Scientist: Which surface of the target, a bacterial PaaI family thioesterase, does this nanobody cover?

Colleague: A patch of loops flanked by strand and helix residues. Every structure and binding outcome here comes from computation rather than experiment.

Scientist: The target is: MSLIPDSELSGYAKLIGYRLMRWEPDFAEIVLDLGPEHHNRGHVAHGGVLATLIDTACGFAGCWAPPGESRAAVTLSMTTQFLAPAKSGRLIATGRRVGGGRGVFFATAEIRDADGAVVARGEGVFRYRDSSNRP

The starting binder, also numbered sequentially rather than by an antibody scheme, is: QVQLVESGGRLVQTGGSLRLSCAASGDISSVFYIGWFRQAPGKEREFVAAIRTIDDKPYYADSVAGRFTISRDNAKNTVALQMNSLKPEDTAIYYCAAERILSFSSRKLYWGQGTQVTVSS

This is the structural model for those sequences.
Amino acid sequence: MSLIPDSELSGYAKLIGYRLMRWEPDFAEIVLDLGPEHHNRGHVAHGGVLATLIDTACGFAGCWAPPGESRAAVTLSMTTQFLAPAKSGRLIATGRRVGGGRGVFFATAEIRDADGAVVARGEGVFRYRDSSNRP
Amino acid sequence: QVQLVESGGRLVQTGGSLRLSCAASGDISSVFYIGWFRQAPGKEREFVAAIRTIDDKPYYADSVAGRFTISRDNAKNTVALQMNSLKPEDTAIYYCAAERILSFSSRKLYWGQGTQVTVSS
Repeated sequence: MSLIPDSELSGYAKLIGYRLMRWEPDFAEIVLDLGPEHHNRGHVAHGGVLATLIDTACGFAGCWAPPGESRAAVTLSMTTQFLAPAKSGRLIATGRRVGGGRGVFFATAEIRDADGAVVARGEGVFRYRDSSNRP
Repeated sequence: QVQLVESGGRLVQTGGSLRLSCAASGDISSVFYIGWFRQAPGKEREFVAAIRTIDDKPYYADSVAGRFTISRDNAKNTVALQMNSLKPEDTAIYYCAAERILSFSSRKLYWGQGTQVTVSS
């Protein structure tokens, strides 16, 4: 079951159609059911869609916080390696926070198809928006 | 939009019990956490307890764990805080709060008006 109801998704999340399925300390799972709107001219998932899943999985992984703590972040940089085509079905992106401190975190993510094949990998650097120290 | 209205704050003796209620209106099903913060005179507002709305998983600050219980009523439009074994240091204005998570970069936080709890010795 998706953790964020469709009514609360940002316009971009709705446009792409990804959903947050798991969210735990240092970890996030994002899913996307591929449709024709995600395809490039070669009829496989557009690289931009895969990059979106890498960014989102990384970002959520570093932004889990218990209630009473608030963590949000912006992307500073990211890389994506496109390893295999994906045509249809569900993509599962898993993100993990692998390092960082109070201001910046590092995360990695991997996208697999429903058969478990790795479609893409990536990593990113993110800056926290620490509301406790900002007006 | 989400509106939150607290009730139940009053004067109680040390060792006593009190139940706070928060009536939520608007799109309450859209929030990720709903719960309670408190602010004692001269101190910063601090977390007390919250429920994650998708599965009702409760969270408690260490200072209240084992003494306070958070729950959602059968109507699903109210959140209650049962406070047992009250101490003078629990004296504070208690605020209902809700947090909506829009993305990893965007959050919204809503507050009620607060209800005063005073624990006398």

What does Arg107Gln do in the binder's CDR3? The arginine hydrogen-bonds to the backbone of target Cys63 and Arg71.

Colleague: Predicted binding is about level, so the starting design stays the current lead. Glutamine bonds to target Ser70 instead, perhaps compensating.

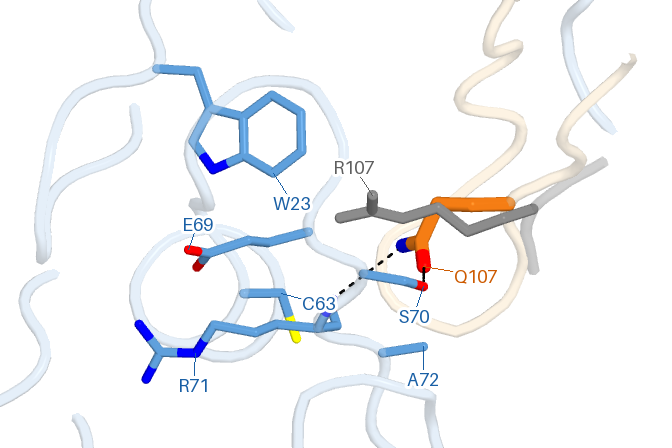
Arg107Gln near target Cys63, Ser70 and Arg71, with the old side chain gray, the new orange and target residues blue. These views use one predicted model apiece and draw its polar contacts as dashes; the discussion ignores those that don't recur across predictions.

Scientist: And Ser105Val? This CDR3 serine grazes target Ala72, Ala73 and Arg129.

Colleague: The modelled interface fares about the same. Valine rests against target Arg129 and adds a backbone hydrogen bond, without evident benefit.

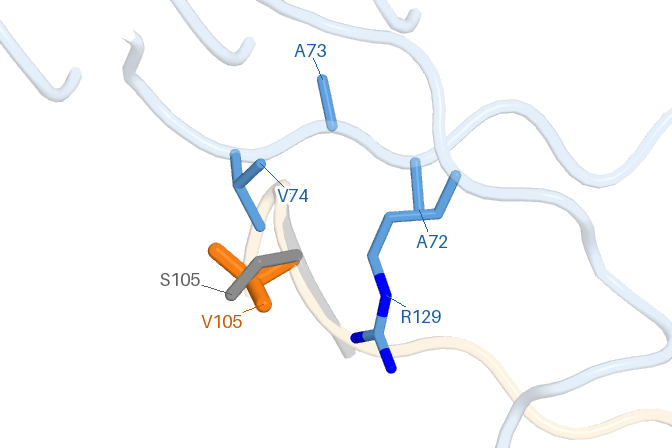
Ser105Val beside target Ala72, Ala73 and Arg129.

Scientist: What about Tyr59Phe+Arg107Glu? The CDR2 tyrosine lies against target Pro67, and the arginine makes those backbone bonds.

Colleague: A large predicted loss, with no reliable placement of the binder. Glutamate cannot donate arginine's hydrogen bonds, but either swap could be responsible.

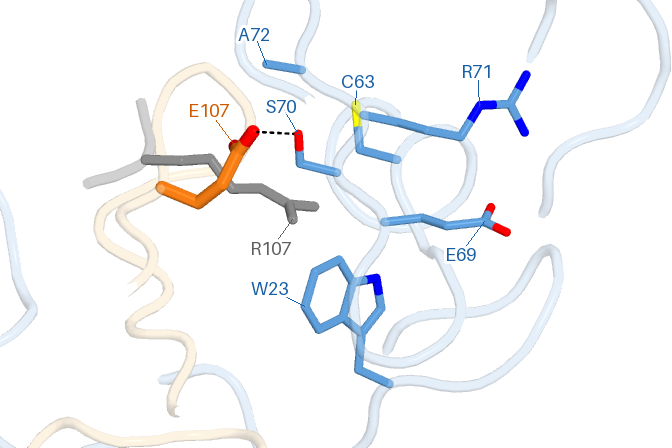
Arg107Glu near target Cys63, Glu69 and Arg71.

Scientist: How does Glu99Gln fare? This CDR3 glutamate only brushes target Ser70.

Colleague: It is predicted to strengthen binding and joins the current lead. Glutamine lightly touches target Pro67, Glu69 and Ser70. Removing a negative charge near that Glu69 may ease repulsion.

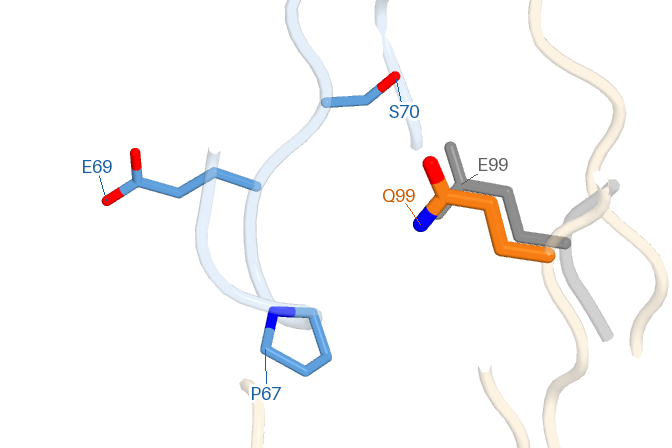
Glu99Gln beside target Pro67, Glu69 and Ser70.

Scientist: And Phe104Pro in CDR3? Phenylalanine contacts target Asp55, Thr56, Gly59, Phe60, Cys63, Ala73 and Phe126, with a backbone bond to Ala73.

Colleague: A predicted gain, carried forward. Proline keeps target Thr56, Gly59, Phe60 and Cys63, and the binder shifts. Its Phe32 reaches target Leu20, its Ile101 meets target Phe60, and its Arg52 bonds to target Trp23's backbone, though its Arg100 loses a salt bridge to target Glu8. Proline may stiffen the loop into a better overall fit.

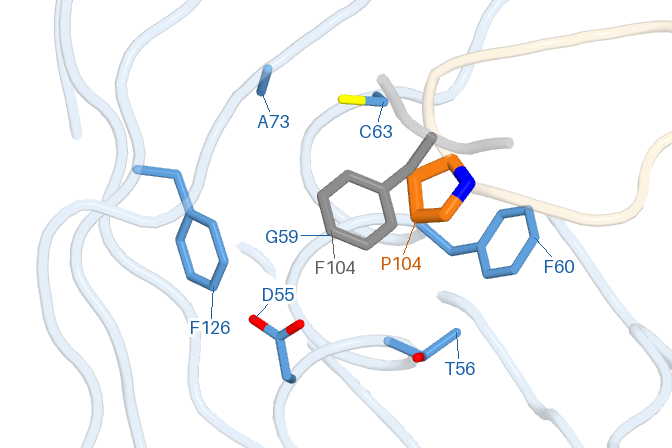
Phe104Pro among target Thr56, Gly59, Phe60 and Cys63.

Scientist: What does Tyr59Asp do, replacing the ring against target Pro67?

Colleague: The modelled interface deteriorates sharply. Aspartate hardly reaches the proline, and a short, charged group probably suits that nonpolar ring poorly.

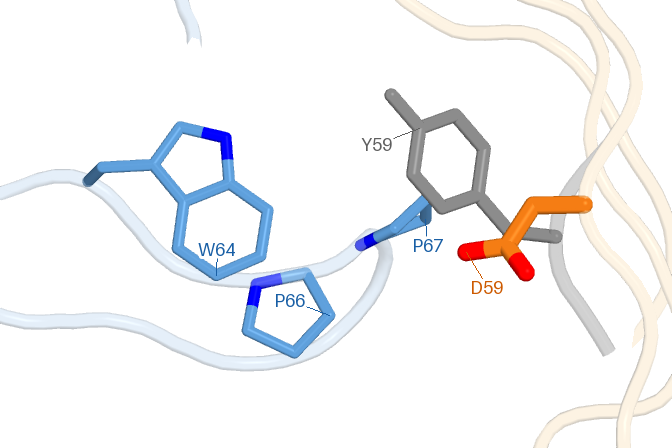
Tyr59Asp near target Trp64, Pro66 and Pro67.

Scientist: And Ile101Met? This CDR3 isoleucine nestles against target Leu20, Trp23 and Phe60.

Colleague: It is predicted to weaken binding greatly, and no dependable pose emerges. Methionine is also hydrophobic, so isoleucine's compact, branched shape may be what fits.

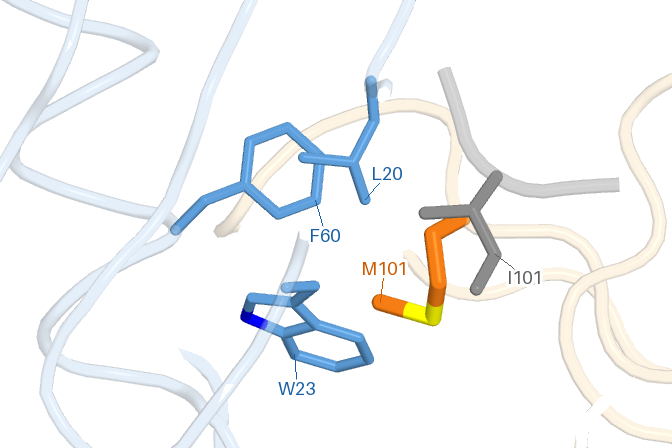
Ile101Met among target Leu20, Trp23 and Phe60.

Scientist: What about Arg100Ala+Arg107Gln? In the current lead, binder Arg100 has no steady partner, while Arg107 touches target Ile4, Trp23 and Ser70 and bonds with Ser7, Ala65 and Glu69.

Colleague: Predicted binding hardly moves, so neither is kept. Alanine skims target Leu9, and glutamine retains target Ile4 and Ser7. A new salt bridge from binder Asp27 to target Lys14 may offset lost bonds.

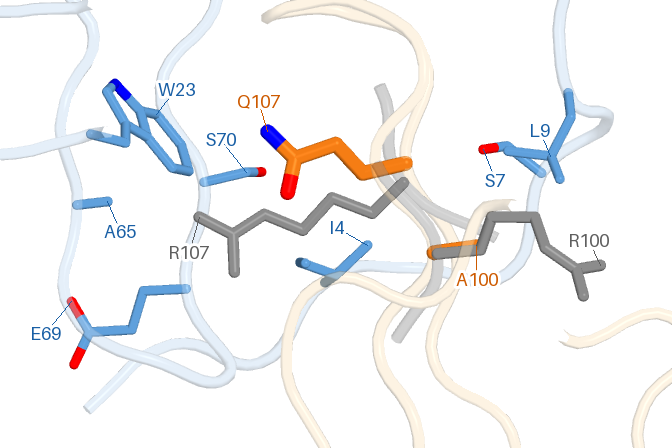
Arg100Ala+Arg107Gln near target Ile4, Ser7 and Leu9.

Scientist: And Tyr33Val in CDR1? The tyrosine leans on target Pro67 and bonds to target Ala65's backbone.

Colleague: The predicted loss is large, and the binder's placement is uncertain. Valine lacks both ring and hydroxyl, so it probably replaces neither contact.

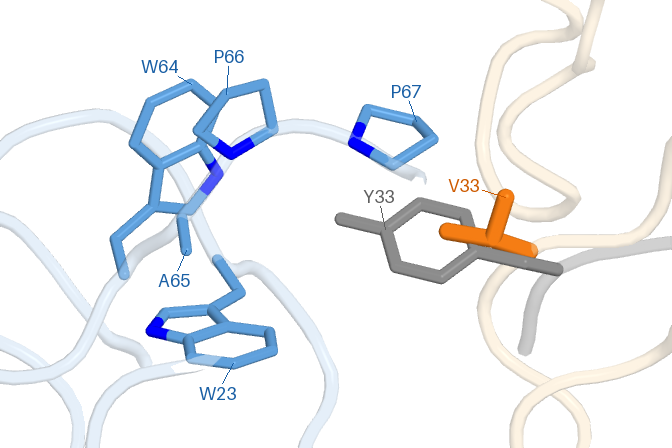
Tyr33Val near target Trp23, Ala65 and Pro67.

Scientist: How about Arg100Ala alone, removing that unpartnered CDR3 arginine?

Colleague: The modelled interface deteriorates. Alanine meets target Leu9, but binder Gln99 and Arg107 lose their bonds to the backbone of target Pro67 and Ala65, the arginine finding other partners. The effect may be indirect, and Arg107Gln seems to cushion it in the paired variant.

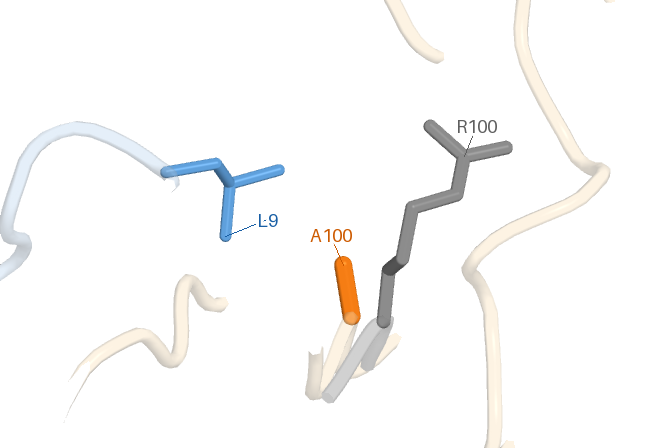
Arg100Ala beside target Leu9.

Scientist: What does Tyr33Trp do where tyrosine meets target Ala65 and Pro67?

Colleague: It brings a large predicted loss. Tryptophan still touches target Pro67 but drops the Ala65 bond. Its extra bulk or missing hydroxyl may be the cause.

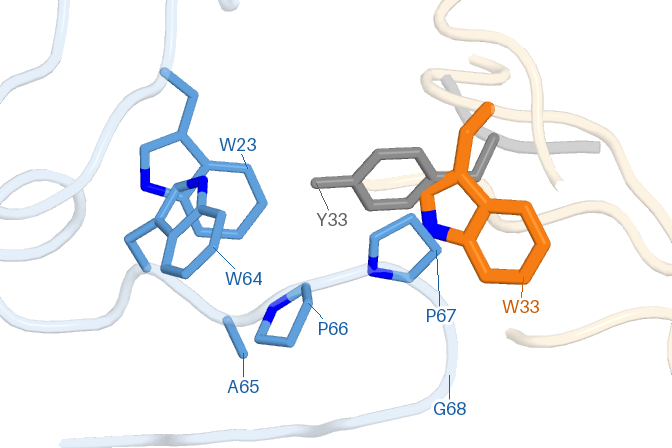
Tyr33Trp near target Ala65, Pro67 and Gly68.

Scientist: And Tyr33Ile+Gln99Arg? Both old residues contact target Pro67, the glutamine now bonding to its backbone.

Colleague: This variant is predicted to weaken binding severely and has no trustworthy pose. That fits the other swaps of binder Tyr33, although the arginine's share cannot be separated.

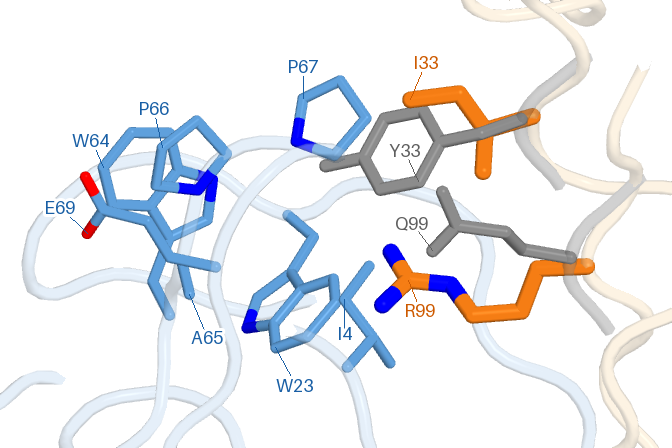
Tyr33Ile+Gln99Arg laid onto the earlier design's pose, near target Ala65, Pro67 and Glu69.

Scientist: What about Ala50His? This CDR2 alanine also sits against target Pro67.

Colleague: The modelled interface deteriorates greatly. Histidine touches the proline, but binder Tyr33 loses its packing there and binder Gln99 its hydrogen bond. The larger side chain probably crowds its neighbours.

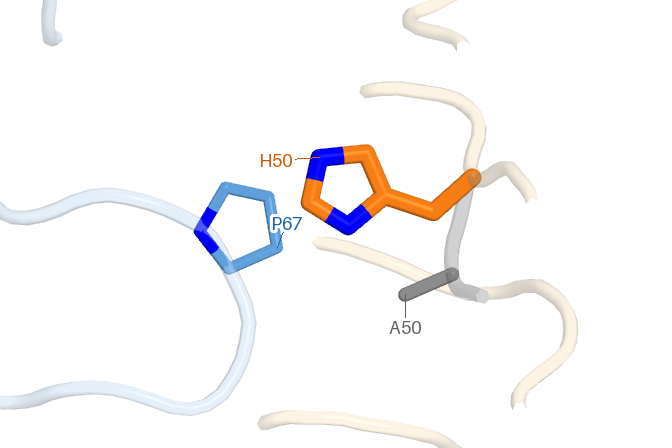
Ala50His beside target Pro67.

Scientist: And Ser105Met? The serine now rests on target Ala72 and bonds to target Ala73's backbone.

Colleague: A large predicted loss. Methionine touches target Ala73 without that bond. Valine is tolerated in the starting design, so length, or the pose adopted since, may matter alongside the hydroxyl.

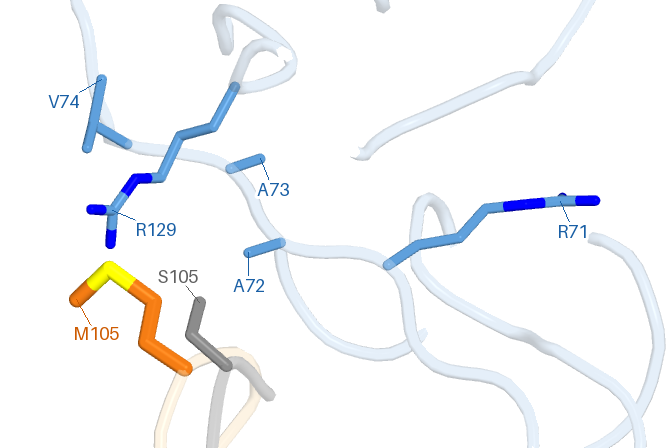
Ser105Met near target Ala72, Ala73 and Arg129.

Scientist: How does Tyr59Phe fare alone, at that contact with target Pro67?

Colleague: It is predicted to weaken binding sharply. The ring still meets the proline, but the binder shifts. The hydroxyl seems to matter, though the contacts do not show why.

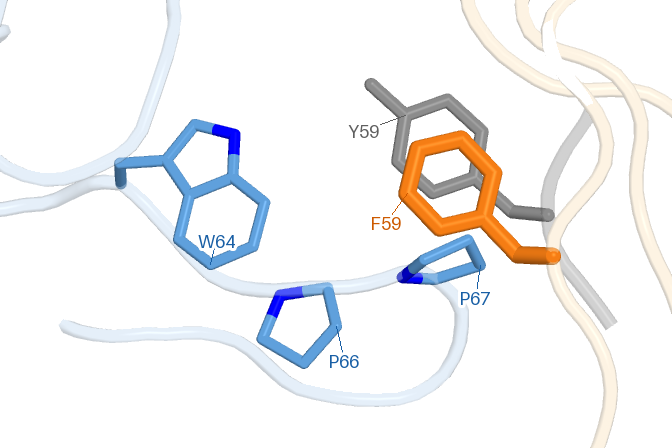
Tyr59Phe near target Trp64, Pro66 and Pro67.

Scientist: And Ile54Thr+Arg107Gln? The CDR2 isoleucine touches target Met21, and the arginine's partners include target Ser7, Ala65 and Glu69.

Colleague: The modelled interface improves, and this becomes the current lead. Threonine stays against target Met21 and adds a hydrogen bond to its backbone, while the new glutamine makes only glancing contacts. Binder Phe32 gains target Met21, and binder Tyr33 gains target Trp23. Threonine's bond plausibly helps, but neither swap is tested alone in this background.

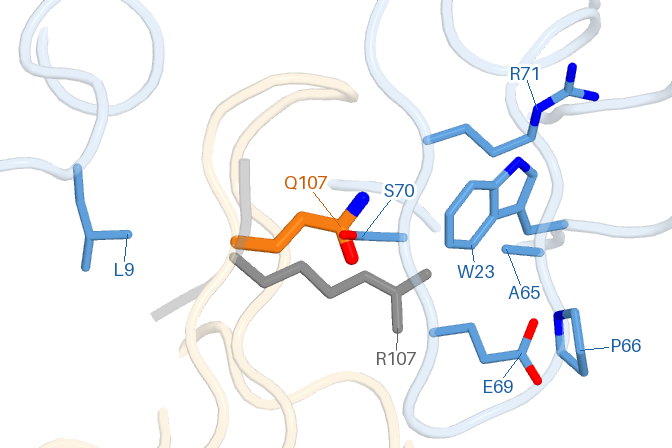
Arg107Gln near target Leu9, Trp23, Glu69 and Ser70.

Scientist: Which design comes out best overall?

Colleague: Ile54Thr+Glu99Gln+Phe104Pro+Arg107Gln, a large predicted gain over the start, with a confidently modelled interface. Its sequence is: QVQLVESGGRLVQTGGSLRLSCAASGDISSVFYIGWFRQAPGKEREFVAAIRTTDDKPYYADSVAGRFTISRDNAKNTVALQMNSLKPEDTAIYYCAAQRILSPSSQKLYWGQGTQVTVSS

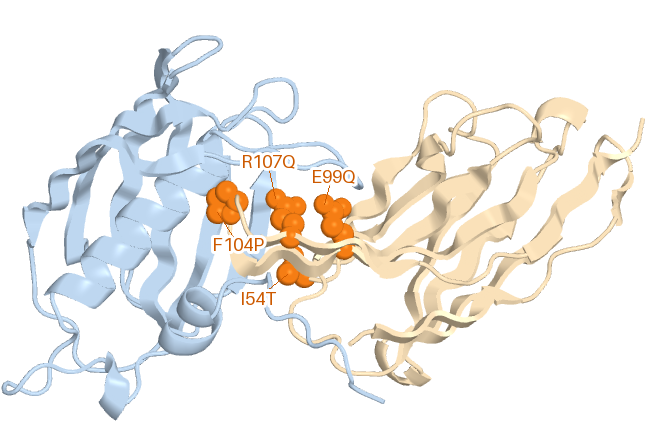
The whole final complex, target pale blue and binder pale orange, with side chains that differ from the start as orange spheres.

Scientist: So what does this target want from a binder?

Colleague: The predictions favor well-fitted hydrophobic groups: binder Phe32 and branched Ile101 over target Leu20 and Trp23, and compact binder Pro104 against target Gly59, Phe60 and Cys63. Around target Pro67, they favor tyrosines at binder positions 33 and 59, with a small alanine at 50.

Uncharged polar side chains suit the target's exposed backbone: binder Gln99 at target Gly68 and Glu69, binder Ser105 at target Ala73, and possibly binder Thr54 at target Met21. Binder Arg52 and Lys57 form salt bridges with target Glu24, and binder Lys108 with target Asp6, though no swap tests these.

The predictions argue against negative charge at binder position 99, bulk at 50 or 105, and trimming Arg100 alone. They also warn against assuming that a similar side chain can stand in at binder positions 33, 59 or 101.